# Exploring a minibinder's interface with a DUF722 domain-containing protein

The target, a DUF722 domain-containing protein: MNLRAEYGYLIKALREYPFTKQVERRIEEIHCPVAKNGNDPNWWIRPQNFTKDPQVLTHLIQLECDPLLSKWRRQYKAITEMIEETDSVHWKIIKAVYIHNELTVEGALNRYGNGEKTYGYKNIIRPFFEKLEQKIDVIAANERINISFAEK

The starting 68-residue minibinder: SEEIVEAARKALERVKKNNDIDKGFLLLTYVIYLIRVLKLDEDVKRKLEEIKEEVERFLYERDYRRNQ

Backbone model:
Amino acid sequence: MNLRAEYGYLIKALREYPFTKQVERRIEEIHCPVAKNGNDPNWWIRPQNFTKDPQVLTHLIQLECDPLLSKWRRQYKAITEMIEETDSVHWKIIKAVYIHNELTVEGALNRYGNGEKTYGYKNIIRPFFEKLEQKIDVIAANERINISFAEK
Amino acid sequence: SEEIVEAARKALERVKKNNDIDKGFLLLTYVIYLIRVLKLDEDVKRKLEEIKEEVERFLYERDYRRNQ
């Protein structure tokens, strides 16, 4: 199975990280229904804490609720954590191969590591993408738990 | 208008204190909207730009390896 085909959506996310361009474009496009929430440990970041102006409040709620902004927020958090948690040599390999397209996997392993291609795929590359996918899934699952908890 | 700046600044301090990446990203989206979409007094806009830069430093300077 081609890893680029299997994890293409994560490779795209890595290249778009930190999502600045996507966020700016999306903010100008947004309309969504107004959401309401009374009991929330995150009250300090809710739109209602920023303004009483109904029009501004509606737009901030739309930003908070937007599924694309929420997706990029999850991906941003997951990738930031991966960078912090991944061996610096392994991260250099991921960048060179999948973000910058500067080297083949074999070329990156020769430059930064000493493992052969099969070892690199099994022990560096596949575990990186599997862990990144798992982080995104865990973050999304935690969001669903928080939503259920707030629906009283 | 000063209420918006105060709320954003307090949120930034809480984001930094809690090291909350997710809420930092959310705060950035709000501040970009407030700066680019609303017609705000120039002084208020300038203060929000300063807060935006601080949020960006919090988010992007956490791991300089991304830039290498």

The site is mostly helical. The binder's second helix lies across the target's Val23, Ile27, Leu60, Leu63, Trp72 and Tyr76, bordered by acidic Glu24, Glu28 and Glu64 and basic Arg73 and Lys77. Its third helix reaches target Pro18 and Thr80.

All structures and outcomes here are computed, with nothing tested at the bench. Each variant mutates the best binder so far, called the parent.

## Asp22Glu + Leu26Asn + Asp63Pro

What do a longer acid, an amide and a proline bring?

Prediction: They are expected to help, and this variant becomes the parent. Binder Asp22 only rests against target Lys77, whereas Glu22 forms salt bridges with Lys77 and Arg73. Position 26 trades packing against target Glu64 for a hydrogen bond to Arg73, and Pro63 has no steady contact. Polar partners plausibly suit this basic patch, though no mutation is tested alone.

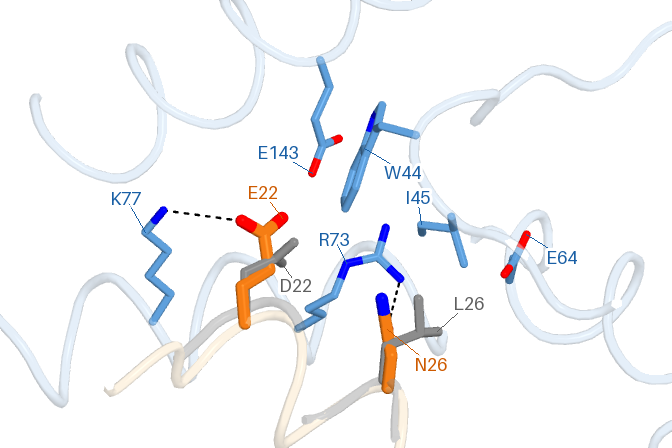
Asp22Glu and Leu26Asn near target Glu64, Arg73 and Lys77, with old side chains gray, new ones orange and target residues blue. The close-ups each come from a single predicted structure, whose polar contacts are dashed; the text counts only contacts that most of the models share.

## Arg14Gln + Leu38Ile + Tyr60Ala

How does the binder respond to one less charge, a rebranched side chain and one less ring?

Prediction: It is predicted to bind more weakly, so the parent stays. Binder Ile38 still meets target Val56, and Arg14 has little contact to lose. Ala60 gives up packing against target Pro18 and a hydrogen bond to Thr20, the likeliest cost.

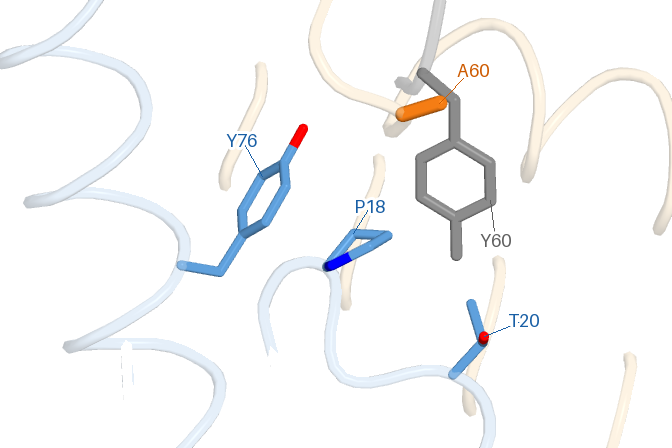
Tyr60Ala beside target Pro18, Thr20 and Tyr76.

## Ala7Thr + Phe25His

What if two nonpolar contacts become more polar?

Prediction: This is expected to hurt greatly and is dropped. In the parent, Ala7 touches target Phe50, while Phe25 nestles among target Val23, Trp72, Arg73 and Tyr76. Histidine may suit that largely nonpolar pocket poorly, but the variant cannot be placed reliably.

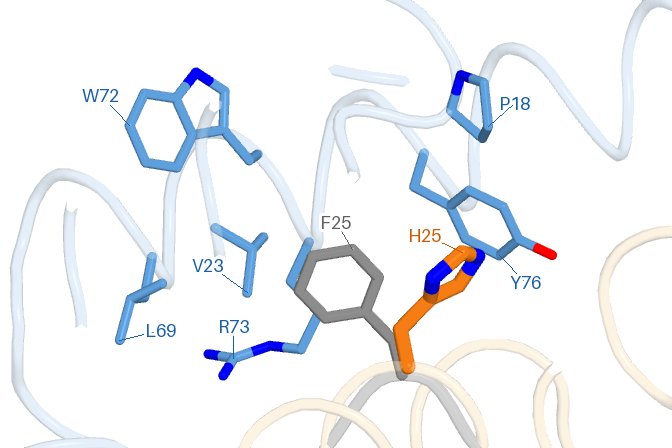
Phe25His, overlaid on the parent's pose, among target Val23, Trp72, Arg73 and Tyr76.

## Gly24Ala + Leu59Met

Do two modest changes within helices matter?

Prediction: The pair is expected to enhance affinity and is carried forward. Binder Met59 packs against target Tyr76 as leucine does, though without the backbone hydrogen bond. Ala24 makes no lasting target contact, but alanine may steady the helix. Elsewhere, binder Ala11, Arg14 and Lys23 gain contacts at target Trp44 or Ile45, so the benefit may be indirect.

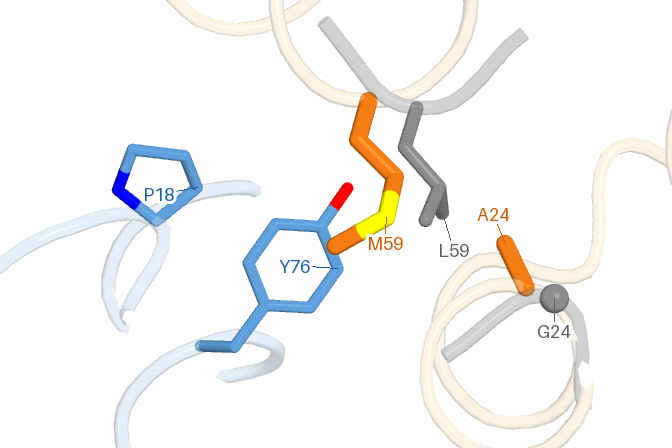
Leu59Met and Gly24Ala with target Pro18 and Tyr76.

## Phe25Gly + Leu28Arg + Glu56Arg

What follows from removing a ring and adding two arginines?

Prediction: Much weaker binding is predicted, and the parent stands. Binder Leu28 and Glu56 both lie against target Thr20 in the parent; the variant has no dependable pose. Glycine would empty the pocket that Phe25 fills and could loosen the helix, although the arginines may contribute.

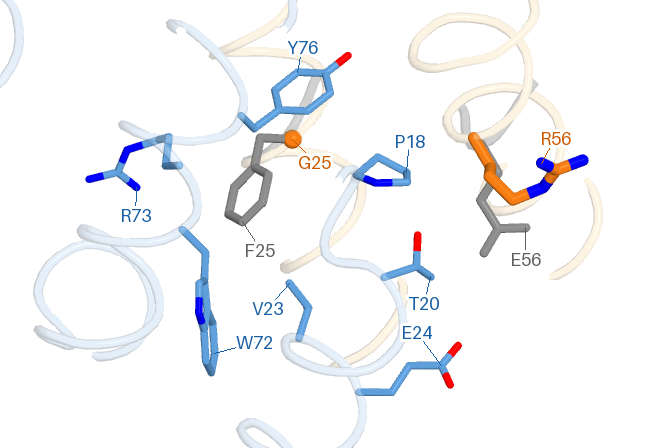
Phe25Gly and Glu56Arg, overlaid on the parent's pose, near target Thr20, Glu24, Trp72 and Tyr76.

## Asn18Glu + Lys23Arg + Leu38Val

How sensitive are these outlying positions?

Prediction: The mutations are predicted to be harmless but bring no gain and are not kept. Binder Arg23 preserves packing against target Trp44 and Ile45, and Val38 against target Val56. Position 18 loses only a glancing contact.

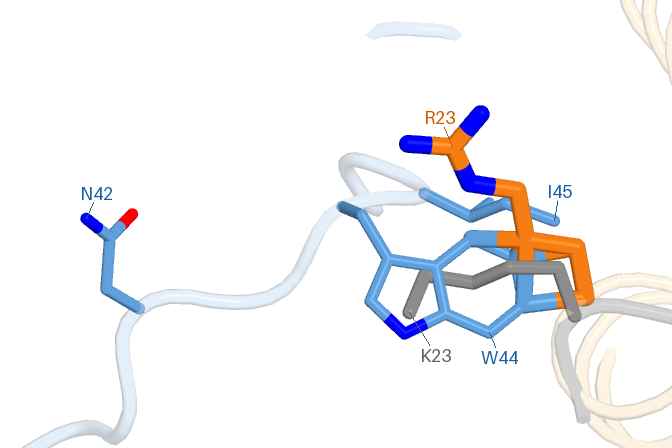
Lys23Arg beside target Asn42, Trp44 and Ile45.

## Asn18Asp + Leu28Phe

What do an added acid and an added ring change?

Prediction: Affinity is expected to stay about the same, and the parent remains. Binder Phe28 reaches target Val23 as well as Thr20, while Asp18 still only brushes target Trp44. Extra contact need not improve a design.

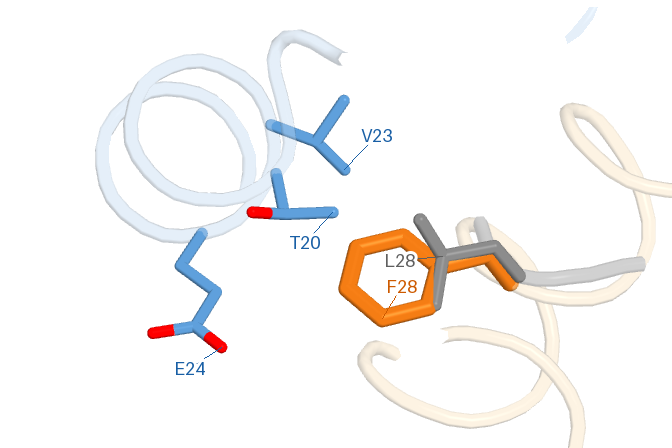
Leu28Phe near target Thr20, Val23 and Glu24.

## Ile4Tyr + Val37Phe

How do aromatic rings fare in place of two branched side chains?

Prediction: The variant is predicted to bind more tightly and becomes the parent. Binder Val37 scarcely reaches target Ile27, whereas Phe37 packs against Ile27 and His31. Binder Tyr4 only skims the target, so the longer reach at 37 is the likelier cause.

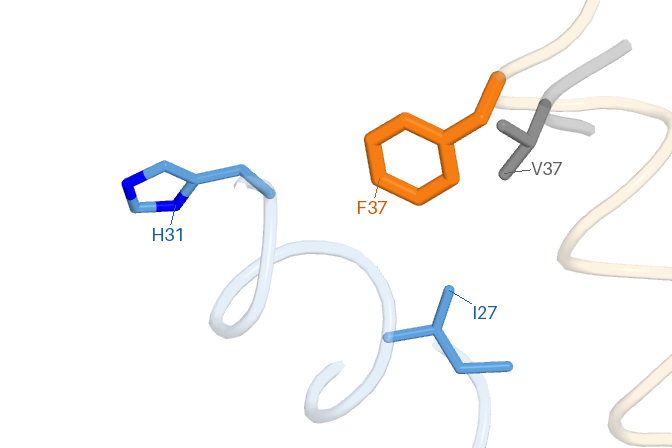
Val37Phe beside target Ile27 and His31.

## Leu27Tyr + Tyr30Arg

What happens with a tyrosine at 27 and a positive charge at 30?

Prediction: The pair is expected to reduce affinity and is set aside. Binder Arg30 forms a salt bridge with target Glu64 in place of a hydrogen bond. However, both positions lose target Phe50, and position 30 also loses Pro47. Packing against that loop may be worth more than the charge pair.

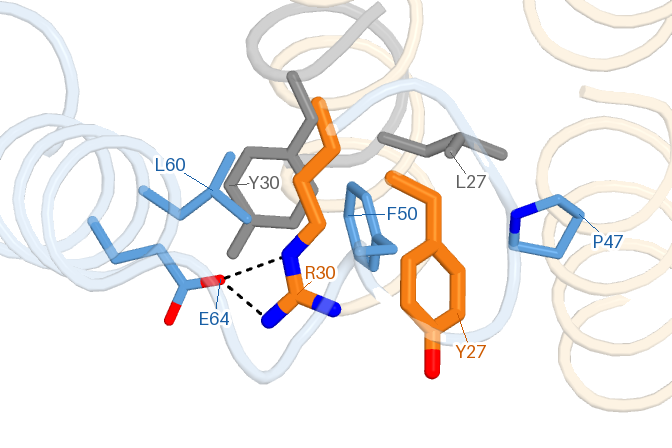
Tyr30Arg and Leu27Tyr with target Pro47, Phe50, Leu60 and Glu64.

## Arg36Glu

Does the sign of one charge matter?

Prediction: The reversal is predicted to be very harmful and is discarded. Binder Arg36 forms salt bridges with target Glu24 and Glu28. Glutamate would replace attraction with repulsion, probably explaining why no reliable pose emerges.

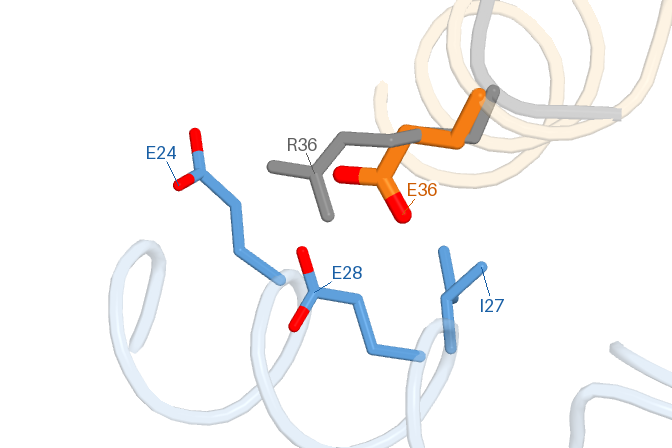
Arg36Glu, overlaid on the parent's pose, near target Glu24, Ile27 and Glu28.

## Thr29Trp

What does a large ring do in the middle of the interface?

Prediction: It is expected to hurt, so threonine stays. Binder Thr29 touches target Leu63; tryptophan adds Val23, Glu64, Leu69 and Arg73. Meanwhile, binder Ala7 and Leu27 lose target Phe50, and binder Tyr30 loses target Pro47. The bulk may wedge the binder away from that loop.

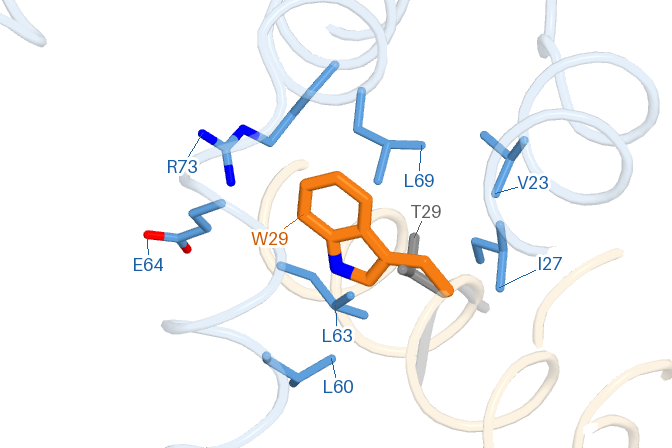
Thr29Trp among target Val23, Leu63, Glu64, Leu69 and Arg73.

## Phe25Val + Ile32Glu

How does a smaller hydrophobic residue combine with a new acid?

Prediction: The variant is predicted to bind far more weakly and is dropped. Its pose is uncertain. Valine may underfill the pocket, while Glu32 would put a negative charge where binder Ile32 lies against target Glu24 and Ile27.

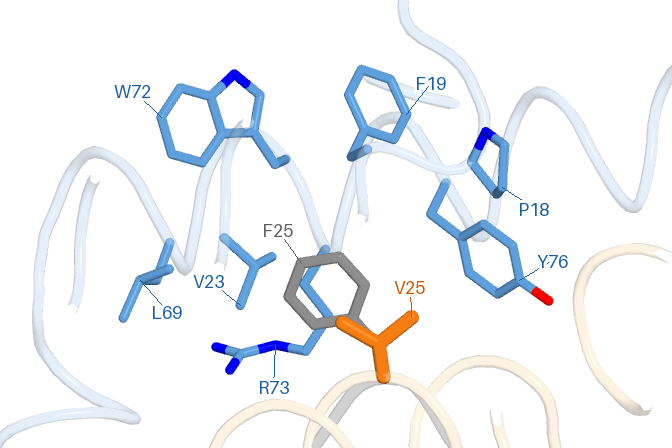
Phe25Val, overlaid on the parent's pose, among target Val23, Trp72, Arg73 and Tyr76.

## Phe25Leu + Arg36Glu + Arg62Gly

What if leucine takes the pocket while two arginines are replaced?

Prediction: These mutations are expected to reduce affinity sharply, and none is kept. Binder Leu25 misses target Trp72, and Glu36 faces the like charges of target Glu24 and Glu28. Position 62 has no steady contact either way. Because Arg36Glu alone is predicted to be very harmful, leucine's own effect remains unclear.

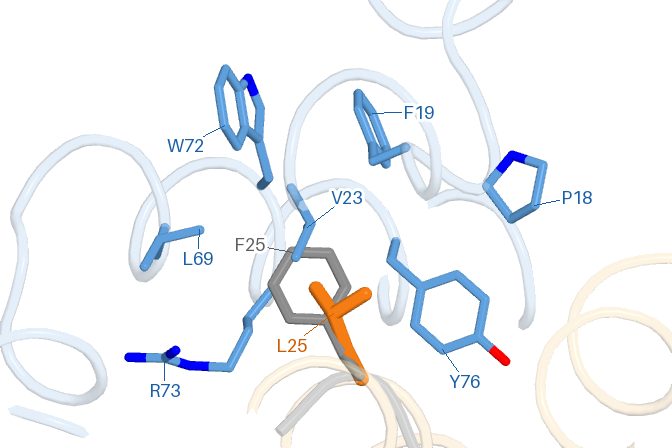
Phe25Leu among target Val23, Trp72, Arg73 and Tyr76.

## Arg62Tyr

What does tyrosine do at a position now out of steady contact?

Prediction: It is expected to help greatly and joins the parent. Binder Tyr62 settles against target Thr80, and nearby binder Tyr64 gains packing against target Ile83 and a hydrogen bond to Trp91. The ring may seat the end of the third helix better.

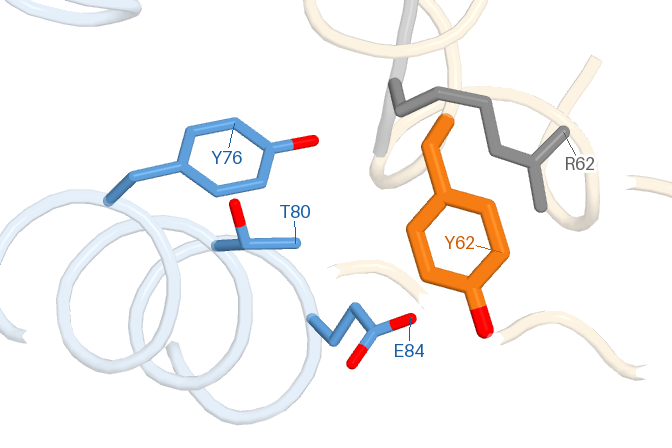
Arg62Tyr near target Tyr76, Thr80 and Glu84.

## Phe25Asn + Arg36Lys

How do an amide in the pocket and a different base at 36 fare?

Prediction: Together they are predicted to be very harmful, leaving the parent in place. Binder Lys36 retains the salt bridges with target Glu24 and Glu28. Asn25 keeps target Arg73 but loses Val23, Trp72 and Tyr76, pointing to the missing ring as the main cost.

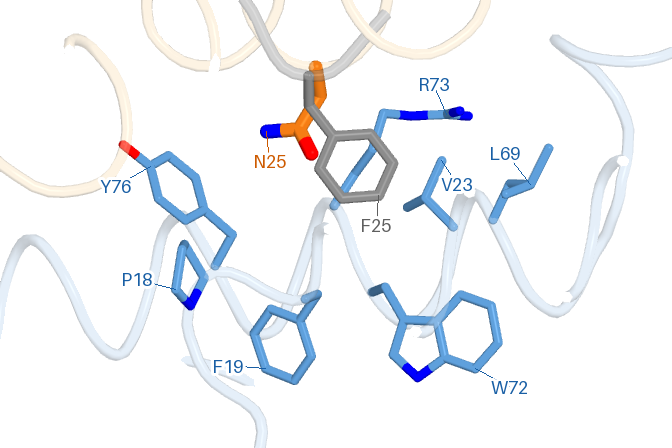
Phe25Asn among target Val23, Trp72, Arg73 and Tyr76.

## Tyr60Val

Does position 60 need its ring?

Prediction: Valine is predicted to be harmless, though without a gain it is not adopted. It still packs against target Pro18, which the earlier alanine does not, so a modest nonpolar side chain may suffice.

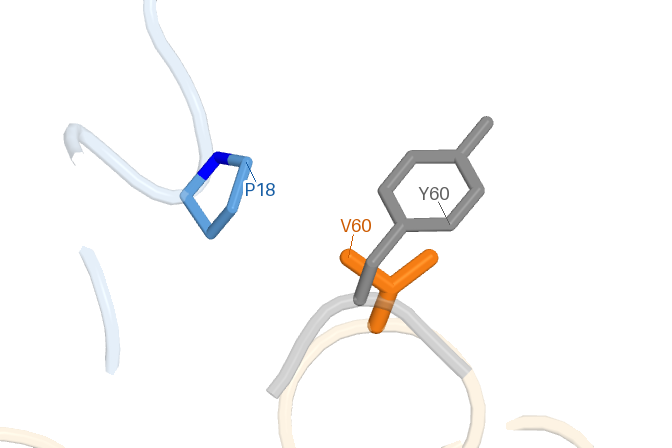
Tyr60Val beside target Pro18.

## Glu22Pro + Tyr33Lys + Lys52Tyr

What comes of adding a proline and exchanging a tyrosine and a lysine?

Prediction: The combination is expected to hurt badly and is not kept. Binder Pro22 loses the salt bridge to target Lys77. Lys33 pairs with target Glu64 but gives up the hydrogen bond to His59, and Tyr52 replaces a salt bridge to target Glu24 with a hydrogen bond. The whole binder also shifts, making the causes hard to separate.

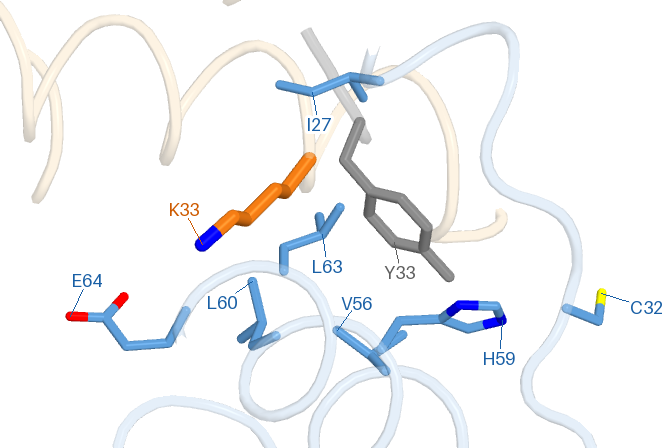
Tyr33Lys near target His59, Leu60, Leu63 and Glu64.

## The final design

The best design overall: SEEYVEAARKALERVKKNNDIEKAFNLLTYVIYLIRFLKLDEDVKRKLEEIKEEVERFMYEYPYRRNQ

It carries Ile4Tyr + Asp22Glu + Gly24Ala + Leu26Asn + Val37Phe + Leu59Met + Arg62Tyr + Asp63Pro. It is predicted to bind far more tightly than the start, with a confidently modelled interface.

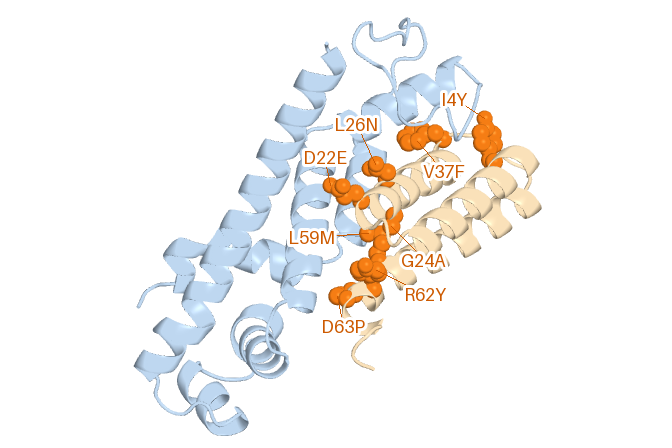
The final complex, with the target pale blue, the binder pale orange and side chains that differ from the start as orange spheres.

## What this target wants

The predictions favor a nonpolar center on the binder's second helix, flanked by matching charges. Phe25 fills the pocket by target Trp72 and Tyr76; every variant replacing it fares much worse, although each carries other mutations. Position 36 needs a positive charge facing target Glu24 and Glu28, while binder Glu22 and Asn26 appear to suit the basic patch of target Arg73 and Lys77.

Farther out, they favor aromatic packing, most clearly binder Tyr62 against target Thr80. Binder Tyr30, Tyr33 and Phe37 probably serve likewise at target Phe50, His59 and Ile27, respectively. They argue against an acid at 36, small or polar residues at 25, tryptophan at 29, and new contacts that cost the packing against target Pro47 and Phe50.